Editing a nanobody against molybdopterin synthase sulfur carrier subunit

The target was molybdopterin synthase sulfur carrier subunit: MPEVTVRYWAAAKAAAGVAEEPFDAATLADALAAVRARHPGELTRVLRRCSFLIDGDPVGTRGHETVPLADGGTVEVLPPFAGG

The starting nanobody, numbered sequentially along its chain, was: AVQLQASGGGFVQPGGSLRLSCAASGFTDSIYNTGWFRQAPGKEREFVSAIRRSDGSTYYADSVKGRFTISRDNSKNTVYLQMNSLRAEDTATYYCAAQARVDDDSDGNIFVVYWGQGTQVTVSS

A model of the two together, with the target as the first chain:
């Protein structure tokens, strides 16, 4: 299972209570499911409007289950830049 | 899709000013936020400023508040970043980014980000 760092921006960081944290996940979908499981409250709500970067690259419209993660990779969680 | 073109970077003395432009084309009606990020060599990309399309609300990183101003011209699909009182630590590649809401064929909206090409800002005496 790849270990990835999930980095939270702005409202996502406030909701998570930390700037970043590690997860074991093979795909973006798995990482986000793990994030929701660890943070079932406000962060789960914030995630519904987030876009994501994988190692700096936008995910775009790809289904999250089709997005592989590399060991040591980074997922950035970008809530609406301007408050939503 | 949306295409973003960032421009206006350059070489400037400390205390100087620059204005960056981010021109959007394509399906620009899908854009709901536009913002600026920056990345200096050896550092992580950081948020600088953003503007909400619906009402023009603006947001700034603490490090740039009072010095940078984001604005827009919706008739040109262009967002501007006026950078005043520039400091050496503002040296970075500046990236324009847009957040768009895209209707998915199965489950309604998904939220995506588009990045523009970077424009270099160098502040040096």
């Amino acid at each position: 299972m790849p270990e990835v760092t999930v980095r939270y921006w702005a409202a996502a960081k406030a909701a998570a209570g930390v700037a970043e944290e590690p997860f074991d996940a093979a795909t973006l979908a798995d990482a986000l499911a793990a994030v929701r499981a660890r943070h079932p409250g406000e962060l789960t709500r914030v995630l519904r409007r987030c876009s994501f970067l994988i190692d700096g690259d936008p995910v775009g419209t790809r289904g999250h289950e089709t997005v592989p993660l590399a060991d040591g990779g980074t997922v950035e969680v970008l809530p609406p830049f301007a408050g939503g | 899709a949306v295409q973003l073109q960032a421009s206006g970077g350059g070489f400037v003395q400390p205390g100087g000013s620059l204005r960056l432009s981010c021109a959007a084309s394509g399906f620009t009606d899908s854009i709901y936020n536009t913002g600026w990020f920056r990345q200096a060599p050896g550092k992580e990309r950081e948020f600088v400023s953003a503007i909400r399309r619906s009402d023009g609300s603006t947001y700034y990183a603490d490090s740039v508040k009072g010095r940078f101003t984001i604005s827009r011209d919706n008739s040109k699909n262009t967002v501007y970043l006026q950078m005043n009182s520039l400091r050496a630590e503002d040296t970075a590649t500046y990236y324009c980014a847009a957040q768009a809401r895209v209707d998915d064929d199965s489950d309604g909206n998904i939220f995506v980000v588009y990045w523009g090409q970077g424009t270099q800002v160098t502040v040096s005496s």

All structures and outcomes here are computed predictions, plausible but never checked by measurement.

For Gly35Arg, Ala50Phe and Ile51Phe, the model expected binding to fall sharply. In the parent, Ala50 lay against target Phe81 and Ala82, while binder Gly35 grazed the former and Ile51 the latter. The new design could not be placed reliably, perhaps because bulky side chains filled the space needed by the target's C-terminal tail.

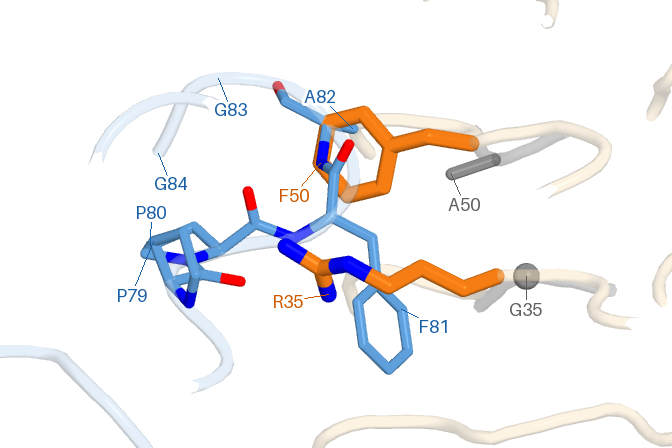
Gly35Arg and Ala50Phe overlaid on the parent's pose near target Phe81 and Ala82, with old side chains gray, new ones orange and target residues blue. In every panel, a dashed line is a polar contact in that particular model; some don't hold up in repeat predictions, and the text doesn't count them.

With Ser30Asn, Gln99Glu, Arg101Lys and Val113Leu, predicted binding went down and the pose became uncertain. Binder positions 30 and 101 had made no lasting contact, and Val113 had rested on target Ser51, Pro58 and Leu78. Gln99 in CDR3 had hydrogen-bonded to the backbone of target Leu78, Pro79 and Phe81. Glutamate lacks the amide's hydrogen-bond donor, making that edit a suspect, though it was not tested alone.

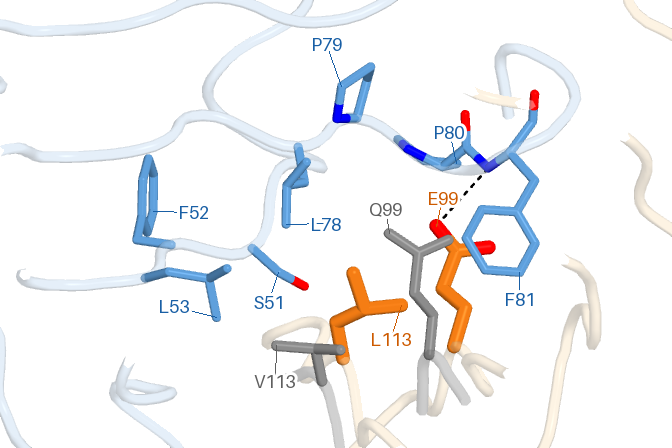
Gln99Glu and Val113Leu near target Ser51, Leu53 and Leu78 to Phe81.

Following Arg52Ile and Ser57Asp in CDR2, the nanobody was predicted to bind more weakly. Binder Arg52 had hydrogen-bonded to the backbone of target Ala82, which binder Ser57 only brushed. An isoleucine side chain cannot make such a bond, but without a dependable pose that explanation stayed tentative.

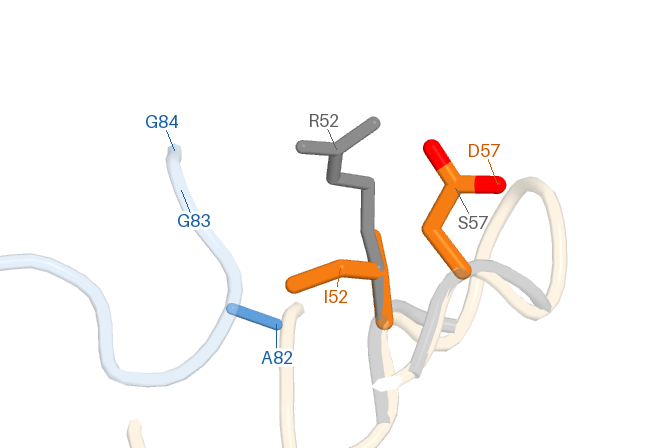
Arg52Ile and Ser57Asp overlaid on the parent's pose beside target Ala82 to Gly84.

Tyr32Val in CDR1 brought a predicted loss of affinity. The tyrosine had leaned on target Pro80, as aromatic rings often do with proline. Valine was probably too short to replace it, although the new complex was too uncertain to tell. The starting design remained the parent.

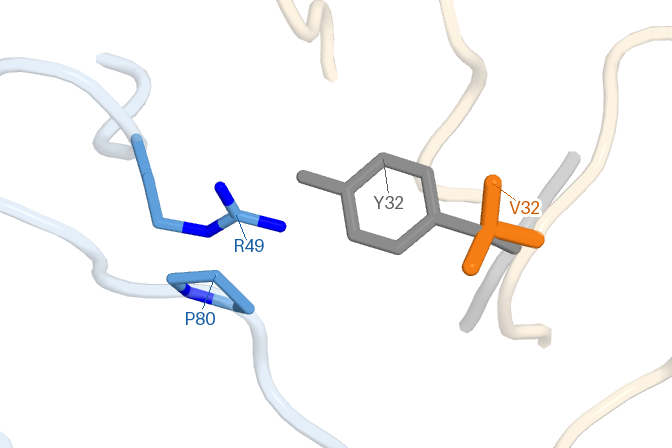
Tyr32Val near target Arg49 and Pro80.

For Val113Leu alone, the model expected binding to rise greatly. This CDR3 residue kept target Pro58 but traded Ser51 and Leu78 for Leu53 and Phe81, and binder Tyr32 gained a hydrogen bond to the backbone of target Gly83. The longer side chain seemed to fill this hydrophobic patch better, suggesting that its earlier companions had caused the setback there. This design became the parent.

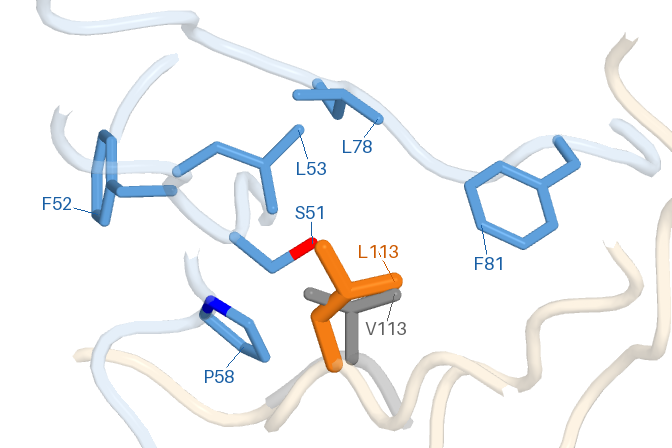
Val113Leu among target Ser51, Leu53, Pro58, Leu78 and Phe81.

With Asn33Asp, Asn109Tyr and Ile110Gly, predicted binding went up. Asp33 in CDR1 stayed against target Phe81 and Ala82, added hydrogen bonds to their backbone and reached Pro80. In CDR3, Tyr109 gave up bonds to the backbone of target Leu47, Arg48 and Cys50, instead nestling among Leu32, Leu47, Arg48, Phe52 and His64 and bonding to Arg36. Binder Gly110 exchanged contact with target Arg49 for a main-chain bond to Arg48. Any of these could have helped, and all were carried forward.

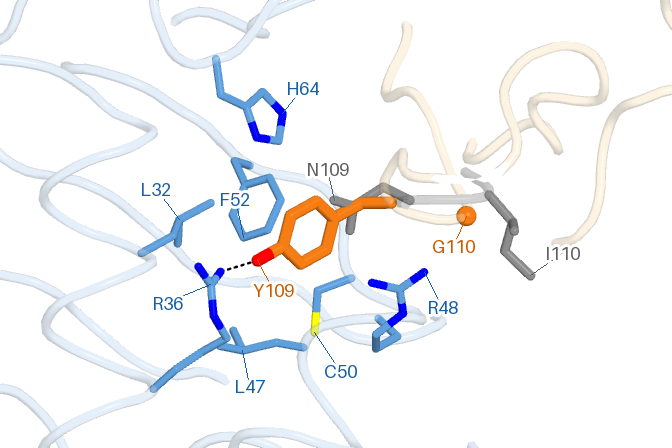
Asn109Tyr and Ile110Gly near target Arg36, Leu47, Arg48, Phe52 and His64.

Following Thr34Arg and Gly35Glu in CDR1, modelled binding was much weaker, with no trustworthy pose. Both original residues had only skimmed target Phe81. Position 35 had again received a large, charged side chain in a design that fared badly, hinting that the phenyl ring needed room there.

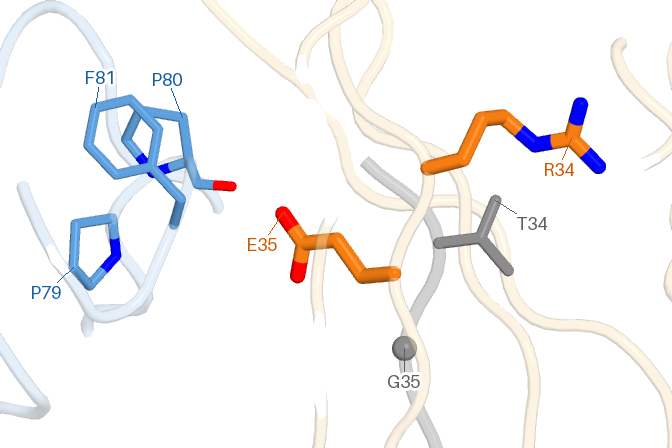
Gly35Glu and Thr34Arg beside target Pro79, Pro80 and Phe81.

The predicted outcome of Gly108Asn, Tyr109Arg and Leu113Phe was a loss of affinity. Arg109 replaced the tyrosine's broad packing with a hydrogen bond to the backbone of target Thr61, and Asn108 scarcely reached target His64. Phe113 kept the leucine's partners, while binder Phe111 and Trp115 even gained contacts. Lost packing at 109 or extra bulk at 113 might have been responsible.

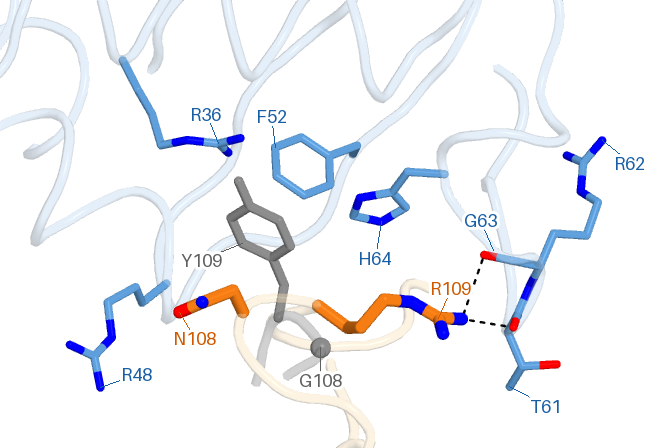
Tyr109Arg and Gly108Asn near target Arg48, Thr61 and His64.

For Tyr59Met, Ala98Leu and Tyr109Glu, the model expected binding to hold, and the parent was retained. Met59 in CDR2 still met target Ala82, and Leu98 in CDR3 remained at the fringe of target Phe81. Glu109 had no stable partner, and binder Gly110 lost its bond to target Arg48. Unless the other edits compensated, Tyr109 mattered less than its contacts suggested.

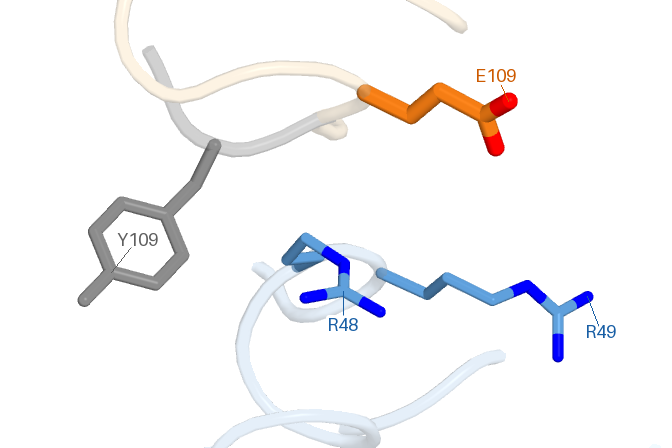
Tyr109Glu near target Arg48 and Arg49, with the parent overlaid on the new pose.

With Asp33Glu and Val112Asp, predicted binding dropped steeply and no convincing pose emerged. Asp33 had bonded to the backbone of target Phe81 and Ala82, a geometry that an extra methylene could spoil. Val112 in CDR3 had covered target Gly60, where a carboxylate might be costly to bury. The two effects could not be separated.

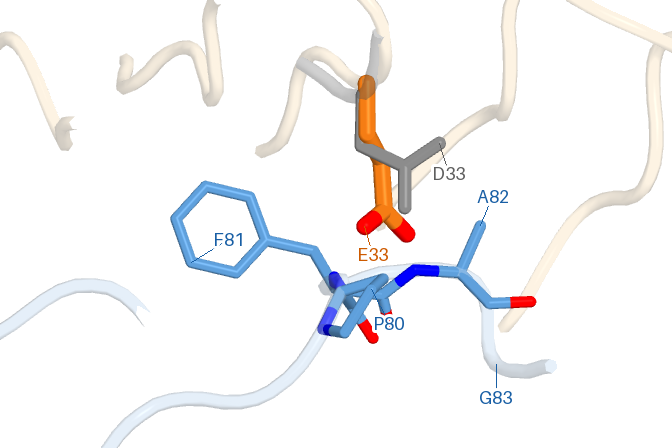
Asp33Glu overlaid on the parent's pose along target Pro80 to Gly83.

Following Arg53Trp, Tyr59Leu, Val102Pro and Val112Ile, the nanobody was predicted to bind more strongly. Ile112 extended the valine's contact with target Gly60 to Thr61, Leu59 kept target Ala82, and binder positions 53 and 102 still had no steady partner. Binder Phe111 gained a main-chain bond to target Cys50, while Asp33 lost target Pro80 and Tyr109 lost target Leu32 and Arg36. Fuller packing at 112 or a proline-stiffened CDR3 may have helped. All four edits passed into the new parent.

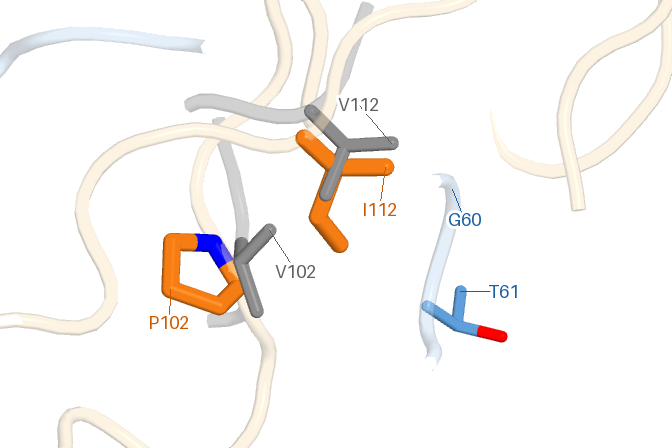
Val112Ile and Val102Pro, shown with target Gly60 and Thr61.

Phe111Glu in CDR3 gave a large predicted loss of affinity. Glutamate kept both the contact with target Arg49 and the main-chain bond to Cys50, but formed no salt bridge. Binder Tyr32 lost its hydrogen bond to that arginine, while binder Arg45 gained contact with target Trp9. The ring probably offered the arginine a flat surface that an opposite charge could not replace.

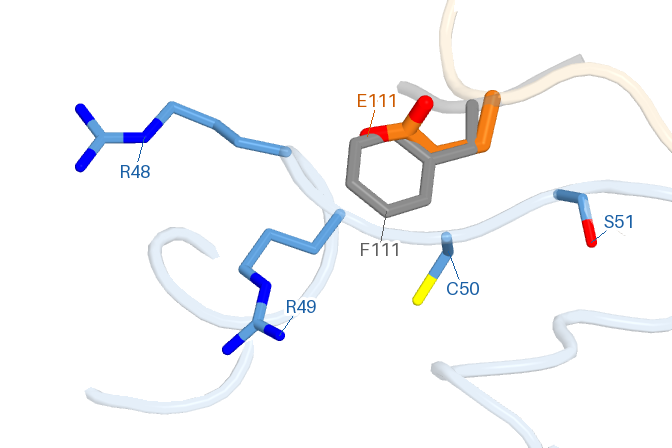
Phe111Glu beside target Arg48 to Ser51.

For Ser30Asn in CDR1 and Asp107Thr in CDR3, the model expected binding to rise. Neither position touched the target consistently before or after, so the contacts did not explain the gain. Both edits were carried forward.

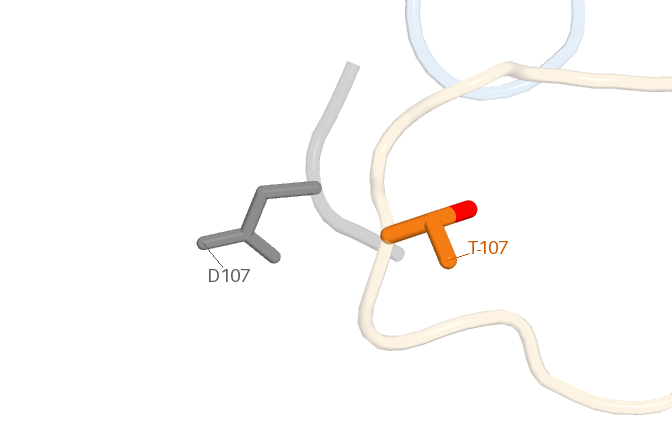
Asp107Thr, with the parent overlaid on the new pose and no target residue near enough to draw.

With Leu59Tyr, Thr107Tyr, Tyr109Asn and Leu113Val, predicted binding went far down. Val113 retreated from target Leu53 and Phe81, touching only Ser51 and Pro58. The parent's Tyr109 by now lay along target Gly63, His64 and Glu65, of which asparagine kept only His64. Contacts at binder positions 59 and 107 were unchanged. Given the earlier effect of Val113Leu alone, its reversal was the likeliest contributor.

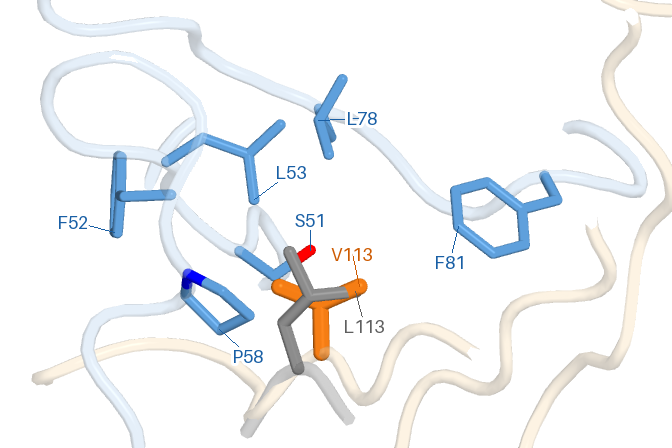
Leu113Val among target Ser51, Leu53, Pro58 and Phe81.

Following Tyr109Pro, Phe111Tyr, Ile112Val and Leu113Ile, computed binding was much weaker. Tyr111 stayed on target Arg49 but lost the main-chain bond to Cys50, and Val112 no longer reached target Thr61. Pro109 moved onto that threonine, keeping the backbone bond to target His64, while Ile113 still met target Leu53 and Phe81. Together, the edits may have disturbed how CDR3 lay along the target.

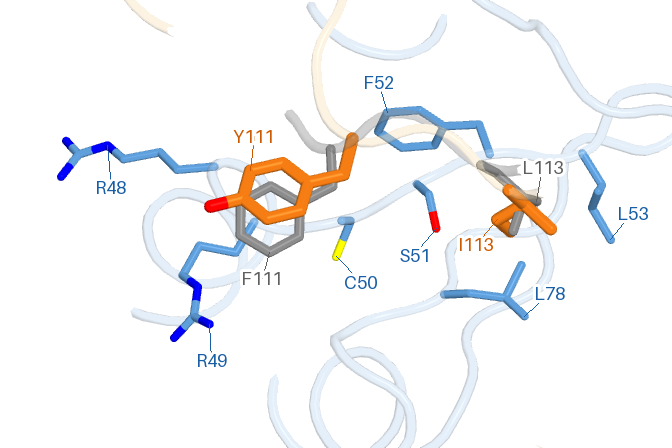
Leu113Ile and Phe111Tyr near target Arg49, Cys50, Leu53 and Leu78.

Leu113Ile on its own left predicted affinity about the same, and the parent kept its leucine. Isoleucine preserved the contacts with target Leu53, Pro58 and Phe81 and added Ser51. Either isomer apparently filled the patch, which pointed to the other edits in the preceding design.

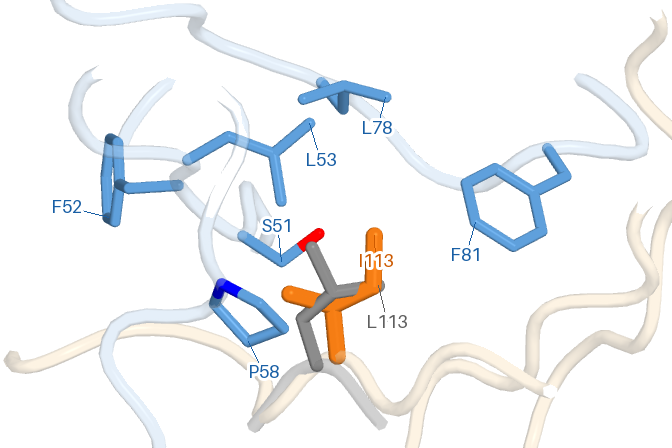
Leu113Ile among target Ser51, Leu53, Pro58 and Phe81.

For Ile51Val, Gln99Gly, Tyr109Phe and Ile112Val, the model expected binding to fall heavily, and it found no reliable pose. Glycine removed the side chain that had engaged target Ser51 and the backbone of Leu78, Pro79 and Phe81, plausibly the greatest cost. However, the design also removed the hydroxyl at 109, near target Glu65, and shortened binder residues 51 and 112.

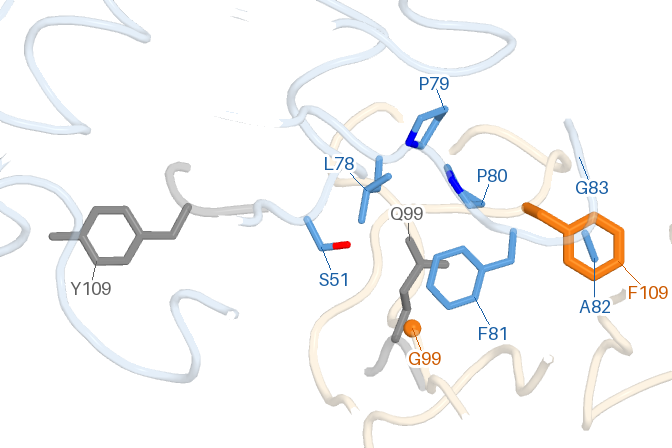
Tyr109Phe and Gln99Gly overlaid on the parent's pose, with target Ser51 and Leu78 to Gly83.

The best design overall carried Ser30Asn, Asn33Asp, Arg53Trp, Tyr59Leu, Val102Pro, Asp107Thr, Asn109Tyr, Ile110Gly, Val112Ile and Val113Leu. Its interface was confidently modelled, and it was predicted to bind far better than the start. Its sequence was: AVQLQASGGGFVQPGGSLRLSCAASGFTDNIYDTGWFRQAPGKEREFVSAIRWSDGSTLYADSVKGRFTISRDNSKNTVYLQMNSLRAEDTATYYCAAQARPDDDSTGYGFILYWGQGTQVTVSS

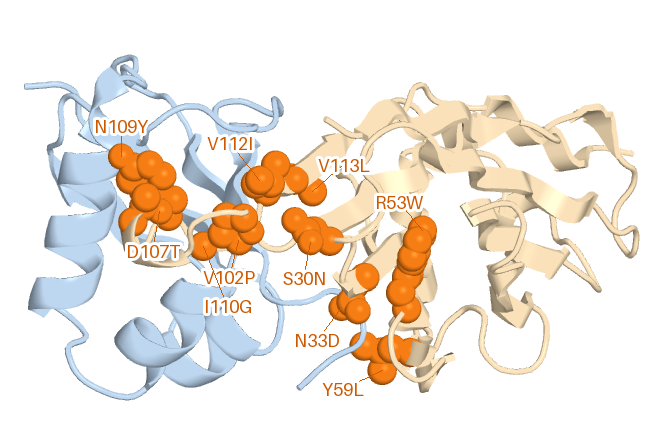
The whole final complex, with the target pale blue, the binder pale orange and side chains that differ from the start as orange spheres.

The predictions favored a binder that cradled the target's tail, especially Phe81. On the binder, that meant an aromatic residue at 32, small residues at 35, 50 and 97, and Asp33, Arg52 and Gln99 to hydrogen-bond to the tail's backbone. Framework Phe37 covered target Trp9 and Phe81, and framework Glu44 paired with target Arg7, though these two and position 97 were never edited.

In CDR3, the model preferred leucine or isoleucine at 113 for target Leu53, Pro58 and Phe81, and phenylalanine at 111 for target Arg49. These preferences and Tyr32 rested on single edits, whereas support for Ile112 and the mobile Tyr109 came only from combinations. The predictions argued against valine at 32 or 113 and glutamate at 111 and, less directly, against crowding the tail with bulky or charged side chains or altering the residues that bonded to its backbone.